The target was the YchJ-like middle NTF2-like domain-containing protein from Pseudomonadota.

Target sequence: MNHCPCGYTKPYSECCGQYIEKGRAAPTPEALMRSRYSAFVVGNLEYLNQTMKGKAAEEFDMEETKRWLTNVTWLSLTVTSAKIKTPKLGFVIFEARYQANGQLHVMREKSEFHFDEGHWYYVAGKALNPHIGTK

Starting nanobody, numbered sequentially along the chain: EVQLVESGGGLVQPGGSLRLSCAASGFKFYKTSNAWFRQAPGKEREFVAESHRTNMMSYGASVVGRFTMSRDDSKNTVYLQMNSLRAEDTAVYYCAAQNKGGPNSPFAYWGQGTLVTVSS

This is the structural model for those sequences.
Amino acid sequence: MNHCPCGYTKPYSECCGQYIEKGRAAPTPEALMRSRYSAFVVGNLEYLNQTMKGKAAEEFDMEETKRWLTNVTWLSLTVTSAKIKTPKLGFVIFEARYQANGQLHVMREKSEFHFDEGHWYYVAGKALNPHIGTK
Amino acid sequence: EVQLVESGGGLVQPGGSLRLSCAASGFKFYKTSNAWFRQAPGKEREFVAESHRTNMMSYGASVVGRFTMSRDDSKNTVYLQMNSLRAEDTAVYYCAAQNKGGPNSPFAYWGQGTLVTVSS
């Protein structure tokens, strides 16, 4: 697939690869969230580690995440809401679909992001009940 | 000896609700991955919900929006709240837990199951 895993139609190298591989700071909470999803897809655990602070960083286990990803096939990402509440605080609501052990998994999360010294960081996520939208 | 015991199954009308419980002995749910699966007669076992050891939660596509998994660490018990039940939710529901902390490790411990029947 030529498109970036995050769901945009650009190639990865022109989309999330700018943040993950080229070191550009993601300019918004949504850009960071999409780049972190793409990092899961391509298996770049250092990018995940570098883009977290707070509770997310405290709970992150690189070895367990690496093991988890060996049997995960990512299917899609849908961002349903992205908001910057203050210059230092943003939220993204998303749904990710993946296959693990032959089973389809659906994950919904409201993710909290903080801006600190020129960079956005993922700091916490709250699992959401299923979406209210189409069904 | 590890034991998982499901309860809360029964007969319910379509559109109704049930709450399943899974109590563990000889094993702590805290910081482990635990899940619910179900199996209807003549069908393969289907993933229902997982509480990952990192507090991430995921659901099967057929139940997302209707089912919610939770855990009470003080009672060493996991729950499955099932709302808006449909006839196709009729199945034996199994609680499962991983022996090791890896998300891709096979579930090592299984309960005997509790039957949920949704009939019109």
């Amino acid at each position: 697939m030529n498109h970036c895993p995050c769901g945009y139609t650009k190639p990865y190298s022109e989309c999330c690869g700018q943040y993950i591989e080229k070191g550009r700071a993601a300019p918004t909470p949504e850009a960071l969230m999409r780049s972190r999803y793409s990092a899961f897809v391509v298996g770049n655990l250092e990018y995940l580690n570098q883009t977290m602070k707070g509770k997310a960083a405290e709970e992150f286990d690189m070895e367990e995440t690496k093991r988890w990803l060996t049997n995960v096939t990512w299917l899609s990402l849908t961002v349903t809401s992205a908001k910057i509440k203050t210059p230092k605080l943003g939220f993204v609501i998303f749904e990710a679909r993946y296959q693990a052990n032959g089973q389809l998994h659906v994950m919904r999360e409201k993710s909290e992001f903080h801006f600190d010294e020129g960079h956005w960081y993922y700091v916490a996520g709250k699992a959401l009940n299923p979406h209210i939208g189409t069904k | 000896e590890v034991q998982l015991v499901e309860s809360g199954g029964g007969l319910v009308q379509p559109g109704g609700s049930l709450r399943l419980s899974c109590a563990a002995s000889g094993f702590k749910f805290y910081k482990t991955s635990n899940a619910w699966f179900r199996q209807a007669p003549g069908k393969e076992r289907e993933f229902v919900a997982e509480s990952h050891r990192t507090n991430m939660m995921s659901y099967g596509a057929s139940v997302v929006g209707r089912f919610t998994m939770s855990r009470d660490d003080s009672k060493n018990t996991v729950y499955l709240q099932m709302n808006s039940l449909r006839a196709e939710d009729t199945a034996v529901y199994y609680c499962a837990a991983q022996n090791k902390g890896g998300p891709n490790s096979p579930f090592a411990y299984w309960g005997q199951g509790t039957l949920v029947t949704v009939s019109s």

All structures and binding outcomes here are computed predictions, not measurements.

## Variant 1: M56F and K100R

Pairing M56F in the binder's CDR2 loop with K100R in CDR3 left predicted binding about unchanged. Met56 lay against target Trp68 and Met107, and phenylalanine kept both hydrophobic contacts while also reaching Tyr98. Neither side chain at binder position 100 engaged the target steadily. The starting design remained the reference, the best design so far.

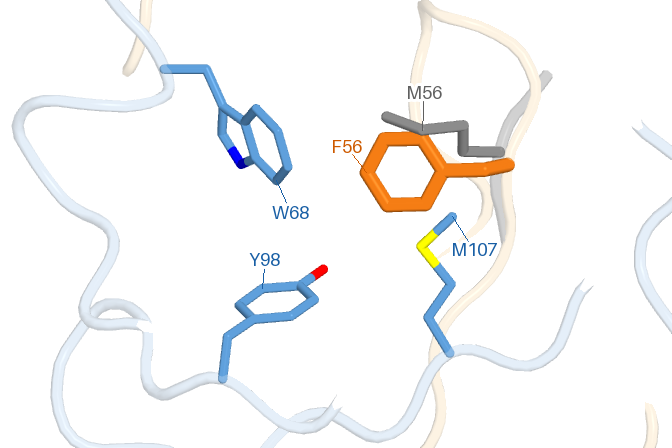
M56F beside target Trp68, Tyr98 and Met107, with the old side chain gray, the new one orange and target residues blue. Each close-up shows one of several predicted models, with close polar atoms joined by dashes; the text follows the consensus of the predictions, so the two can differ.

## Variant 2: M56F and P103K

M56F, this time with P103K in CDR3, ranked about level with the reference and was not kept. Phe56 took over methionine's contacts with target Trp68 and Met107, while binder position 103 had no lasting partner before or after. Binder His52 gained a hydrogen bond to target Trp68, without evident benefit.

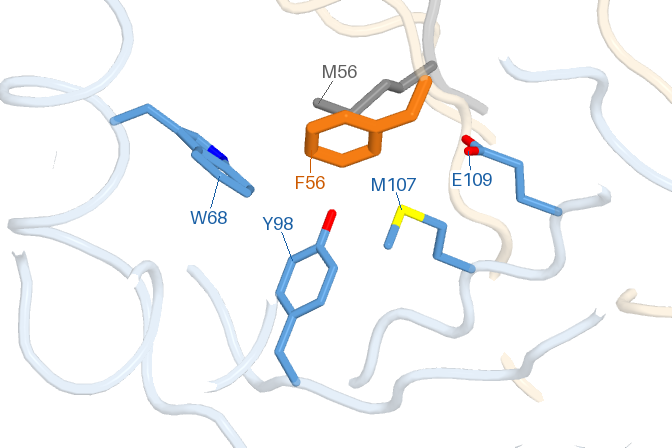
M56F among target Trp68, Tyr98, Met107 and Glu109.

## Variant 3: S58D, G101T and P103L

With S58D in CDR2 and G101T and P103L in CDR3, predicted binding was far weaker, and no reliable binding arrangement emerged. Of the replaced residues, only Ser58 had held steady contacts, resting against target Tyr98 and His105 and hydrogen bonding to the latter. A charged aspartate may be costly to bury there, though the CDR3 substitutions could also have contributed.

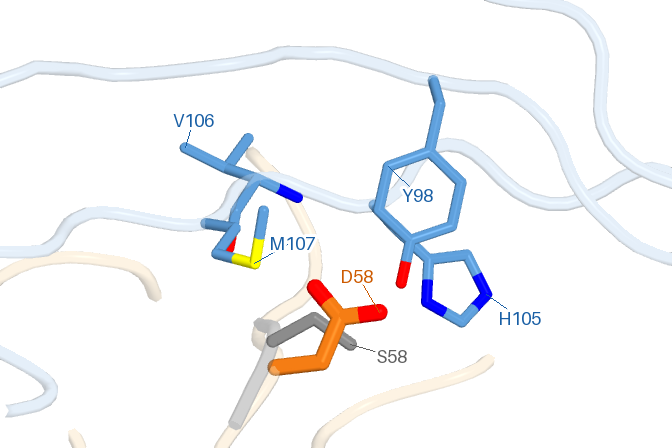
S58D overlaid on the reference pose, near target Tyr98, His105, Val106 and Met107.

## Variant 4: T54H and P103I

T54H in CDR2 and P103I in CDR3 made little difference to predicted affinity. Where Thr54 had only grazed target Glu59, histidine lay against it and hydrogen bonded to its backbone and to Glu64. Binder Ile103 reached target Glu64 and Trp68, and binder His52 gained a hydrogen bond to target Tyr98. The contacts do not explain why these additions brought no gain, and the reference stood.

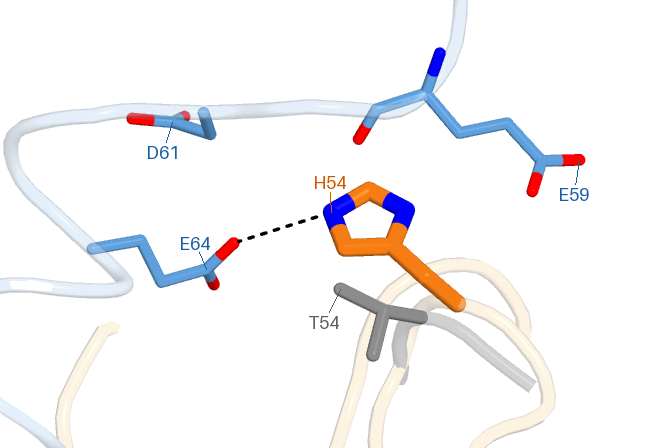
T54H beside target Glu59, Asp61 and Glu64.

## Variant 5: H52R and M56F

The CDR2 pair H52R and M56F came out ahead in the prediction. His52 had only brushed target Trp68, whereas the longer, positively charged arginine lay against that ring and formed a salt bridge with target Glu64. Phe56 preserved the contacts with target Trp68 and Met107.

Since both earlier variants with M56F had been neutral, the arginine's contacts are a plausible explanation, although H52R was not tested alone. Both substitutions entered the new reference.

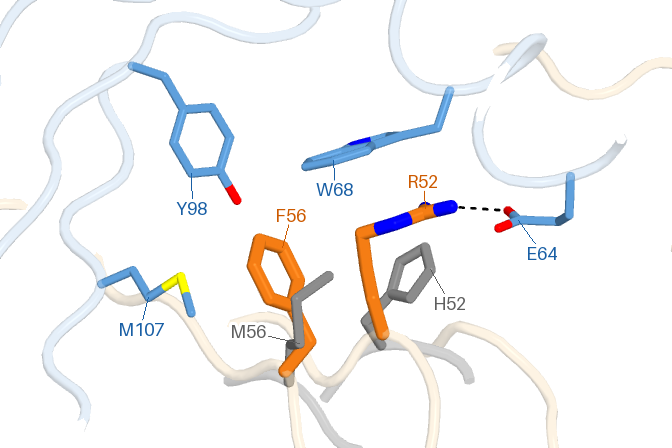
H52R and M56F with target Glu64, Trp68, Tyr98 and Met107.

## Variant 6: N55D and Y59W

Predicted binding was reduced by N55D and Y59W, both in CDR2. Asn55 had sat loosely among target Lys55, Glu59, Glu109 and Gly125, and aspartate brought a negative charge close to Glu59, probably causing repulsion. Trp59 retained tyrosine's backbone hydrogen bond with target Val106, though a cost from its larger ring cannot be excluded. Neither substitution was kept.

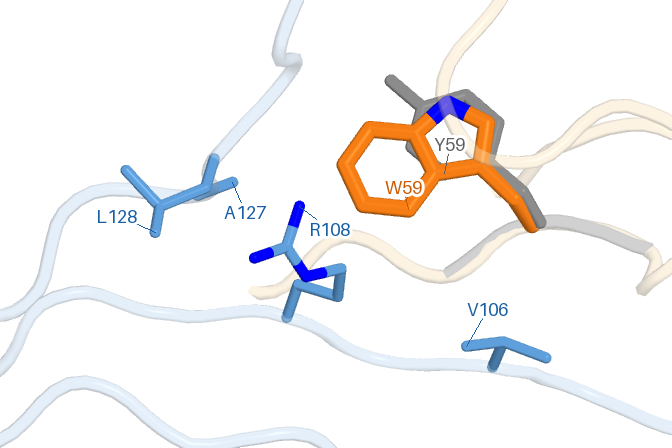
Y59W near target Val106, Arg108, Ala127 and Leu128.

## Variant 7: R52K, F56S and Y59H

A variant carrying R52K, F56S and Y59H in CDR2 ranked far worse and could not be placed on the target with confidence. Lysine keeps the charge of Arg52 but lacks the flat end group that may suit target Trp68. Serine gives up the hydrophobic surface that Phe56 offered to target Trp68 and Met107. Either loss could matter, and neither can be separated from the effect of Y59H.

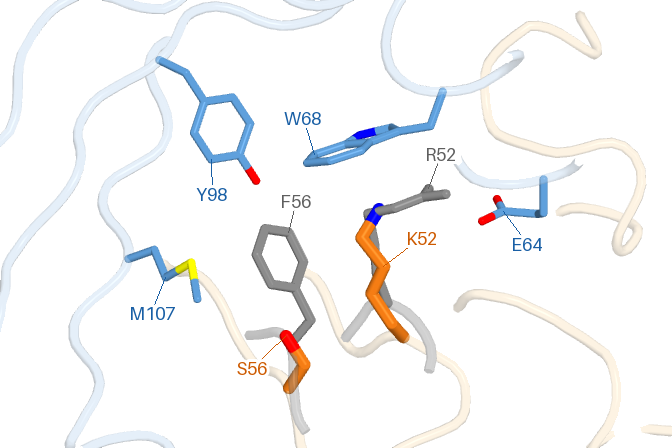
R52K and F56S overlaid on the reference pose, with target Glu64, Trp68, Tyr98 and Met107.

## Variant 8: F56Y and Y59K

Combining F56Y and Y59K in CDR2 sharply decreased predicted affinity and left the binding pose uncertain. Tyrosine adds a polar hydroxyl that may fit poorly near target Trp68 and Met107. Lysine could in principle keep the backbone bond to target Val106, but the Tyr59 ring may have helped support that stretch of the binder.

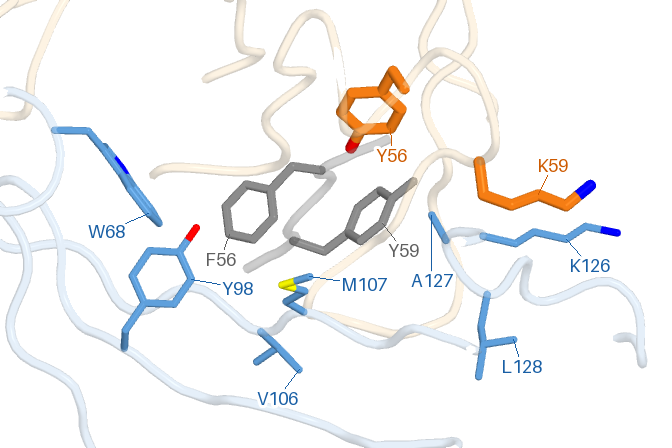
F56Y and Y59K overlaid on the reference pose, near target Trp68, Tyr98, Val106, Met107 and Ala127.

## Variant 9: N55S, M57I and P103K

With N55S and M57I in CDR2 and P103K in CDR3, predicted binding improved. Ser55 settled against target Gly125, which asparagine had only skimmed, suggesting that a smaller side chain fits better near the target backbone. Ile57 kept methionine's hydrophobic contact with target Ala127, and Lys103, like the proline before it, found no steady partner. All three passed into the new reference, their individual contributions unresolved.

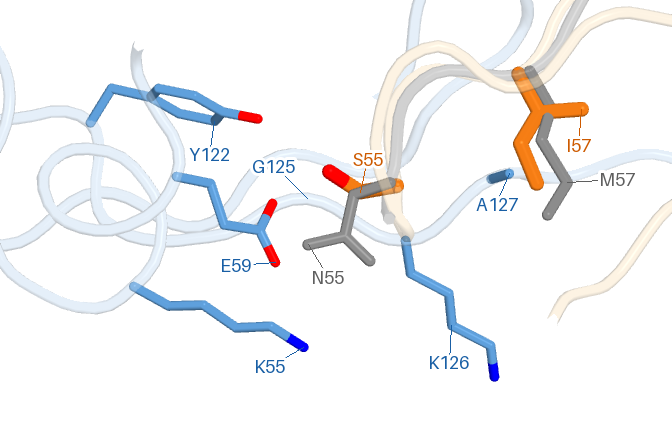
N55S and M57I near target Glu59, Tyr122, Gly125, Lys126 and Ala127.

## Variant 10: K100R and S105L

The CDR3 substitutions K100R and S105L came out far behind in the prediction. Ser105 had made no consistent contact, but leucine lay against target Phe40 and Thr65. The binder shifted its pose, and its Arg53 gained a salt bridge with target Glu59, while position 100 stayed unengaged. The new contacts may have come at the expense of a better overall fit.

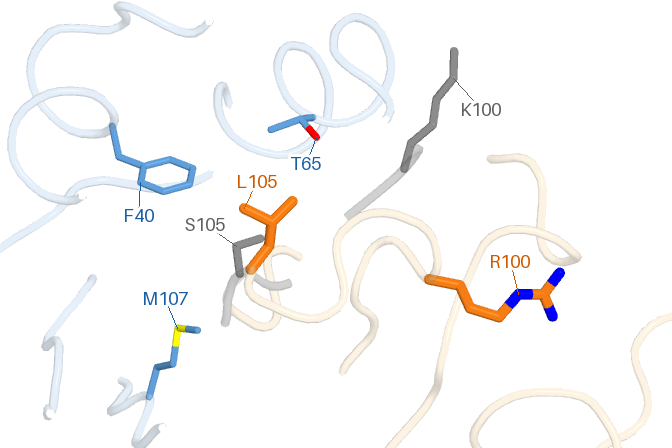
S105L and K100R with target Phe40, Thr65 and Met107, the reference binder overlaid on the new pose.

## Variant 11: K100R and P106D

Predicted binding was essentially unchanged when K100R was paired with P106D, also in CDR3. Neither position touched the target consistently before or after, which fits the neutral result, and the reference was retained. This tolerance of K100R makes S105L the likelier cause of the previous variant's decline.

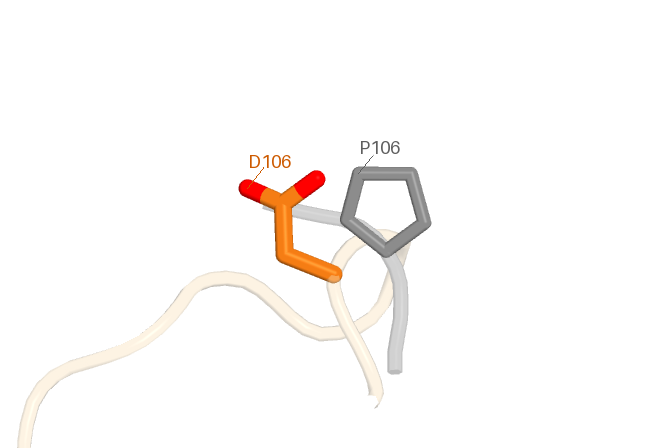
P106D, with no target residue near enough to be drawn.

## Variant 12: R53S and S105L

R53S in CDR2 together with S105L gave much weaker predicted binding, with no dependable pose. In the reference, Arg53 rested against target Glu59, so serine removed both reach and positive charge beside an acidic stretch. Because S105L was already suspect, the loss cannot be assigned to R53S alone.

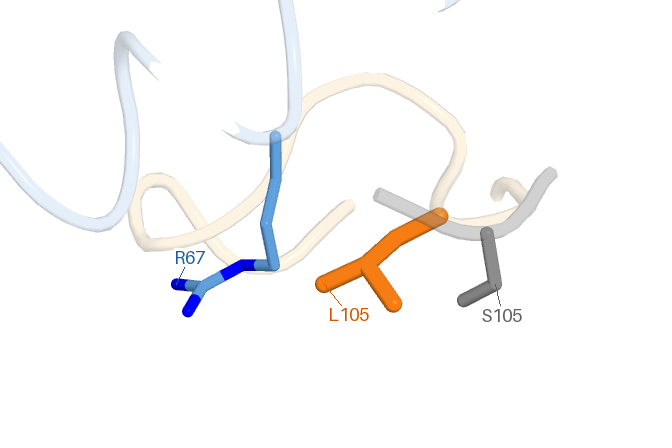
S105L overlaid on the reference pose, near target Arg67.

## Variant 13: S55G and N104H

Predicted affinity fell steeply with S55G in CDR2 and N104H in CDR3. Glycine lost the contact between Ser55 and target Gly125, and histidine lost the faint one between Asn104 and target Asn71. Glycine may also have loosened CDR2, but these modest contact changes do not fully explain so large a drop.

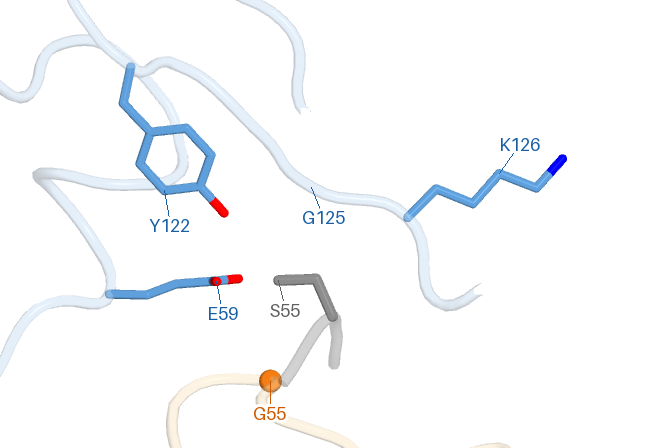
S55G beside target Glu59, Tyr122, Gly125 and Lys126.

## Variant 14: E50D and F56Y

E50D and F56Y, both in CDR2, ranked far worse than the reference. Glu50 had lain against target His105, which the shorter aspartate scarcely reached. Tyr56 kept the contacts with target Trp68 and Met107 and added Phe40, while binder Arg53 gained a salt bridge with target Asp61. Both variants containing F56Y fared badly, hinting that the hydroxyl is unwelcome, though each carried a second substitution.

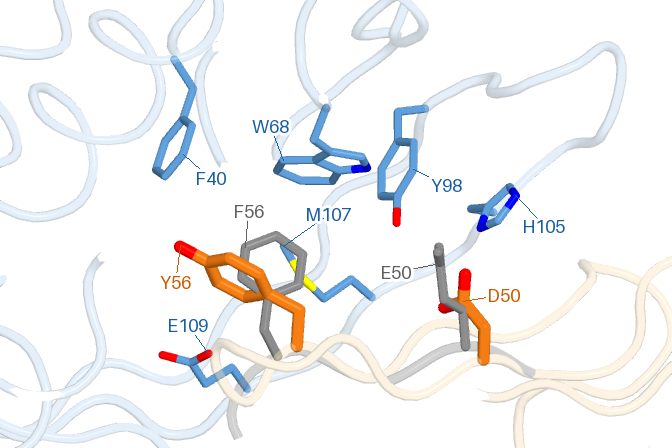
E50D and F56Y with target Phe40, Trp68, Tyr98, His105 and Met107.

## Variant 15: R53S, K100R and S105L

The combination of R53S, K100R and S105L greatly reduced predicted binding and yielded no trustworthy pose. It echoed variant 12: adding arginine at binder position 100, which had no steady target contact in the reference, did not rescue the other two substitutions.

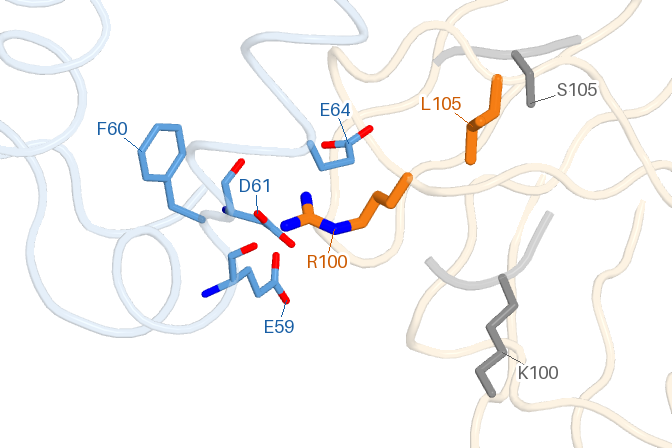
S105L and K100R overlaid on the reference pose, with target Glu59, Phe60, Asp61 and Glu64.

## Variant 16: R52N and F56I

With R52N and F56I in CDR2, the design came out far behind in the prediction. Short, neutral asparagine lost the salt bridge to target Glu64 and hardly reached Trp68. Ile56 still met target Trp68 and Met107, and binder Thr54 gained contacts with target Glu64 and Thr65. Losing the arginine's interactions is the most visible explanation, although isoleucine may also be a poor stand-in for a flat ring.

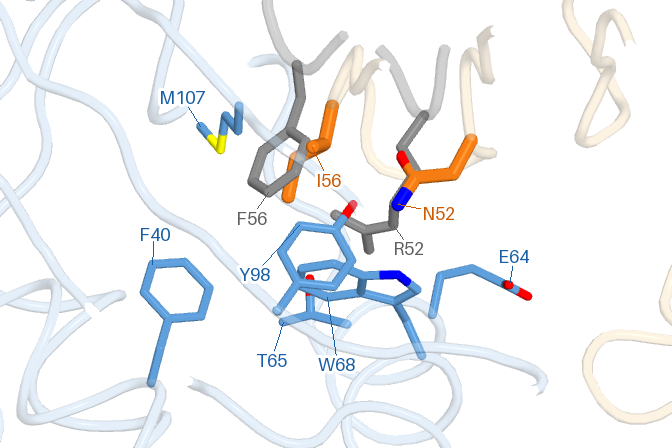
R52N and F56I among target Glu64, Thr65, Trp68, Tyr98 and Met107.

## Variant 17: S33P and P106D

S33P in CDR1 and P106D in CDR3 made predicted binding stronger, and both were kept. Pro33, like serine, only grazed target Glu64, and binder position 106 still had no steady partner. The contacts changed elsewhere: binder Tyr30 met target Glu59, binder Lys31 hydrogen bonded to the backbone of target Glu58, and the backbone of binder Thr54 bonded to target Glu59. Binder Ser58 lost its packing against target Tyr98.

P106D had brought no gain in variant 11, so proline may have helped by shaping CDR1, though a joint effect remains possible.

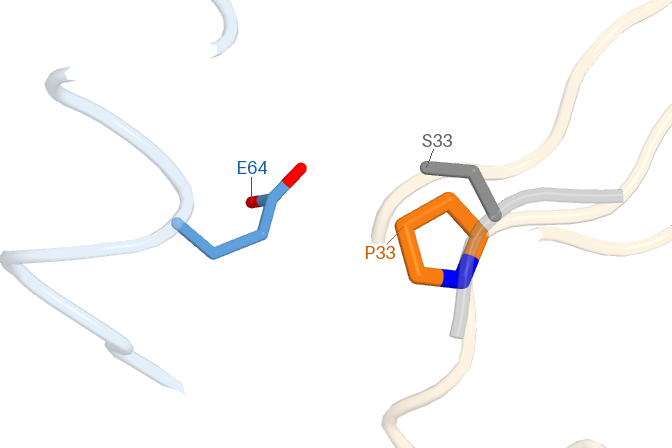
S33P near target Glu64.

## What the predictions favor

Variant 17 was the best design overall, carrying S33P, H52R, N55S, M56F, M57I, P103K and P106D. It ranked far better than the starting nanobody, and its interface was predicted with confidence.

Final sequence: EVQLVESGGGLVQPGGSLRLSCAASGFKFYKTPNAWFRQAPGKEREFVAESRRTSFISYGASVVGRFTMSRDDSKNTVYLQMNSLRAEDTAVYYCAAQNKGGKNSDFAYWGQGTLVTVSS

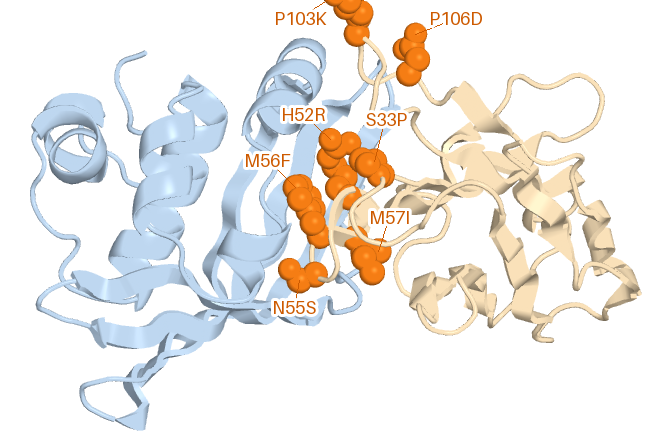
The final complex, with the target pale blue, the binder pale orange and side chains that differ from the start as orange spheres.

The predictions favor an interface carried by CDR2. At its center, they prefer arginine at binder position 52, spanning target Glu64 and Trp68, and a hydrophobic residue such as phenylalanine at 56, against target Trp68, Tyr98 and Met107. Position 55 appears to suit a small, uncharged polar side chain: in the final model, its serine hydrogen bonded to target Glu109 and Tyr122. A hydrophobic residue at 57 covers target Ala127.

Around that center, the favored design kept Glu50 long enough to reach target His105, Ser58 hydrogen bonded to target Tyr98 and His105, and the Tyr59 backbone paired with target Val106. Binder Tyr30, Arg53 and Thr54 gathered at target Glu59. In the framework, Phe47 met target Gln103 and His105, and Val64 met target Val106, Pro130 and Ile132. CDR3 contributed through Ser105, whose small polar side chain sat by target Trp68.

The changes to avoid, all inferred from combined substitutions, are negative charge at binder positions 55 or 58, glycine at 55, shorter side chains at 50, 52 or 53, a hydroxyl at 56, replacement of Tyr59, and leucine at 105. Extra contacts alone did not reliably improve predicted binding, and the predictions favored designs that preserved the fit of CDR2.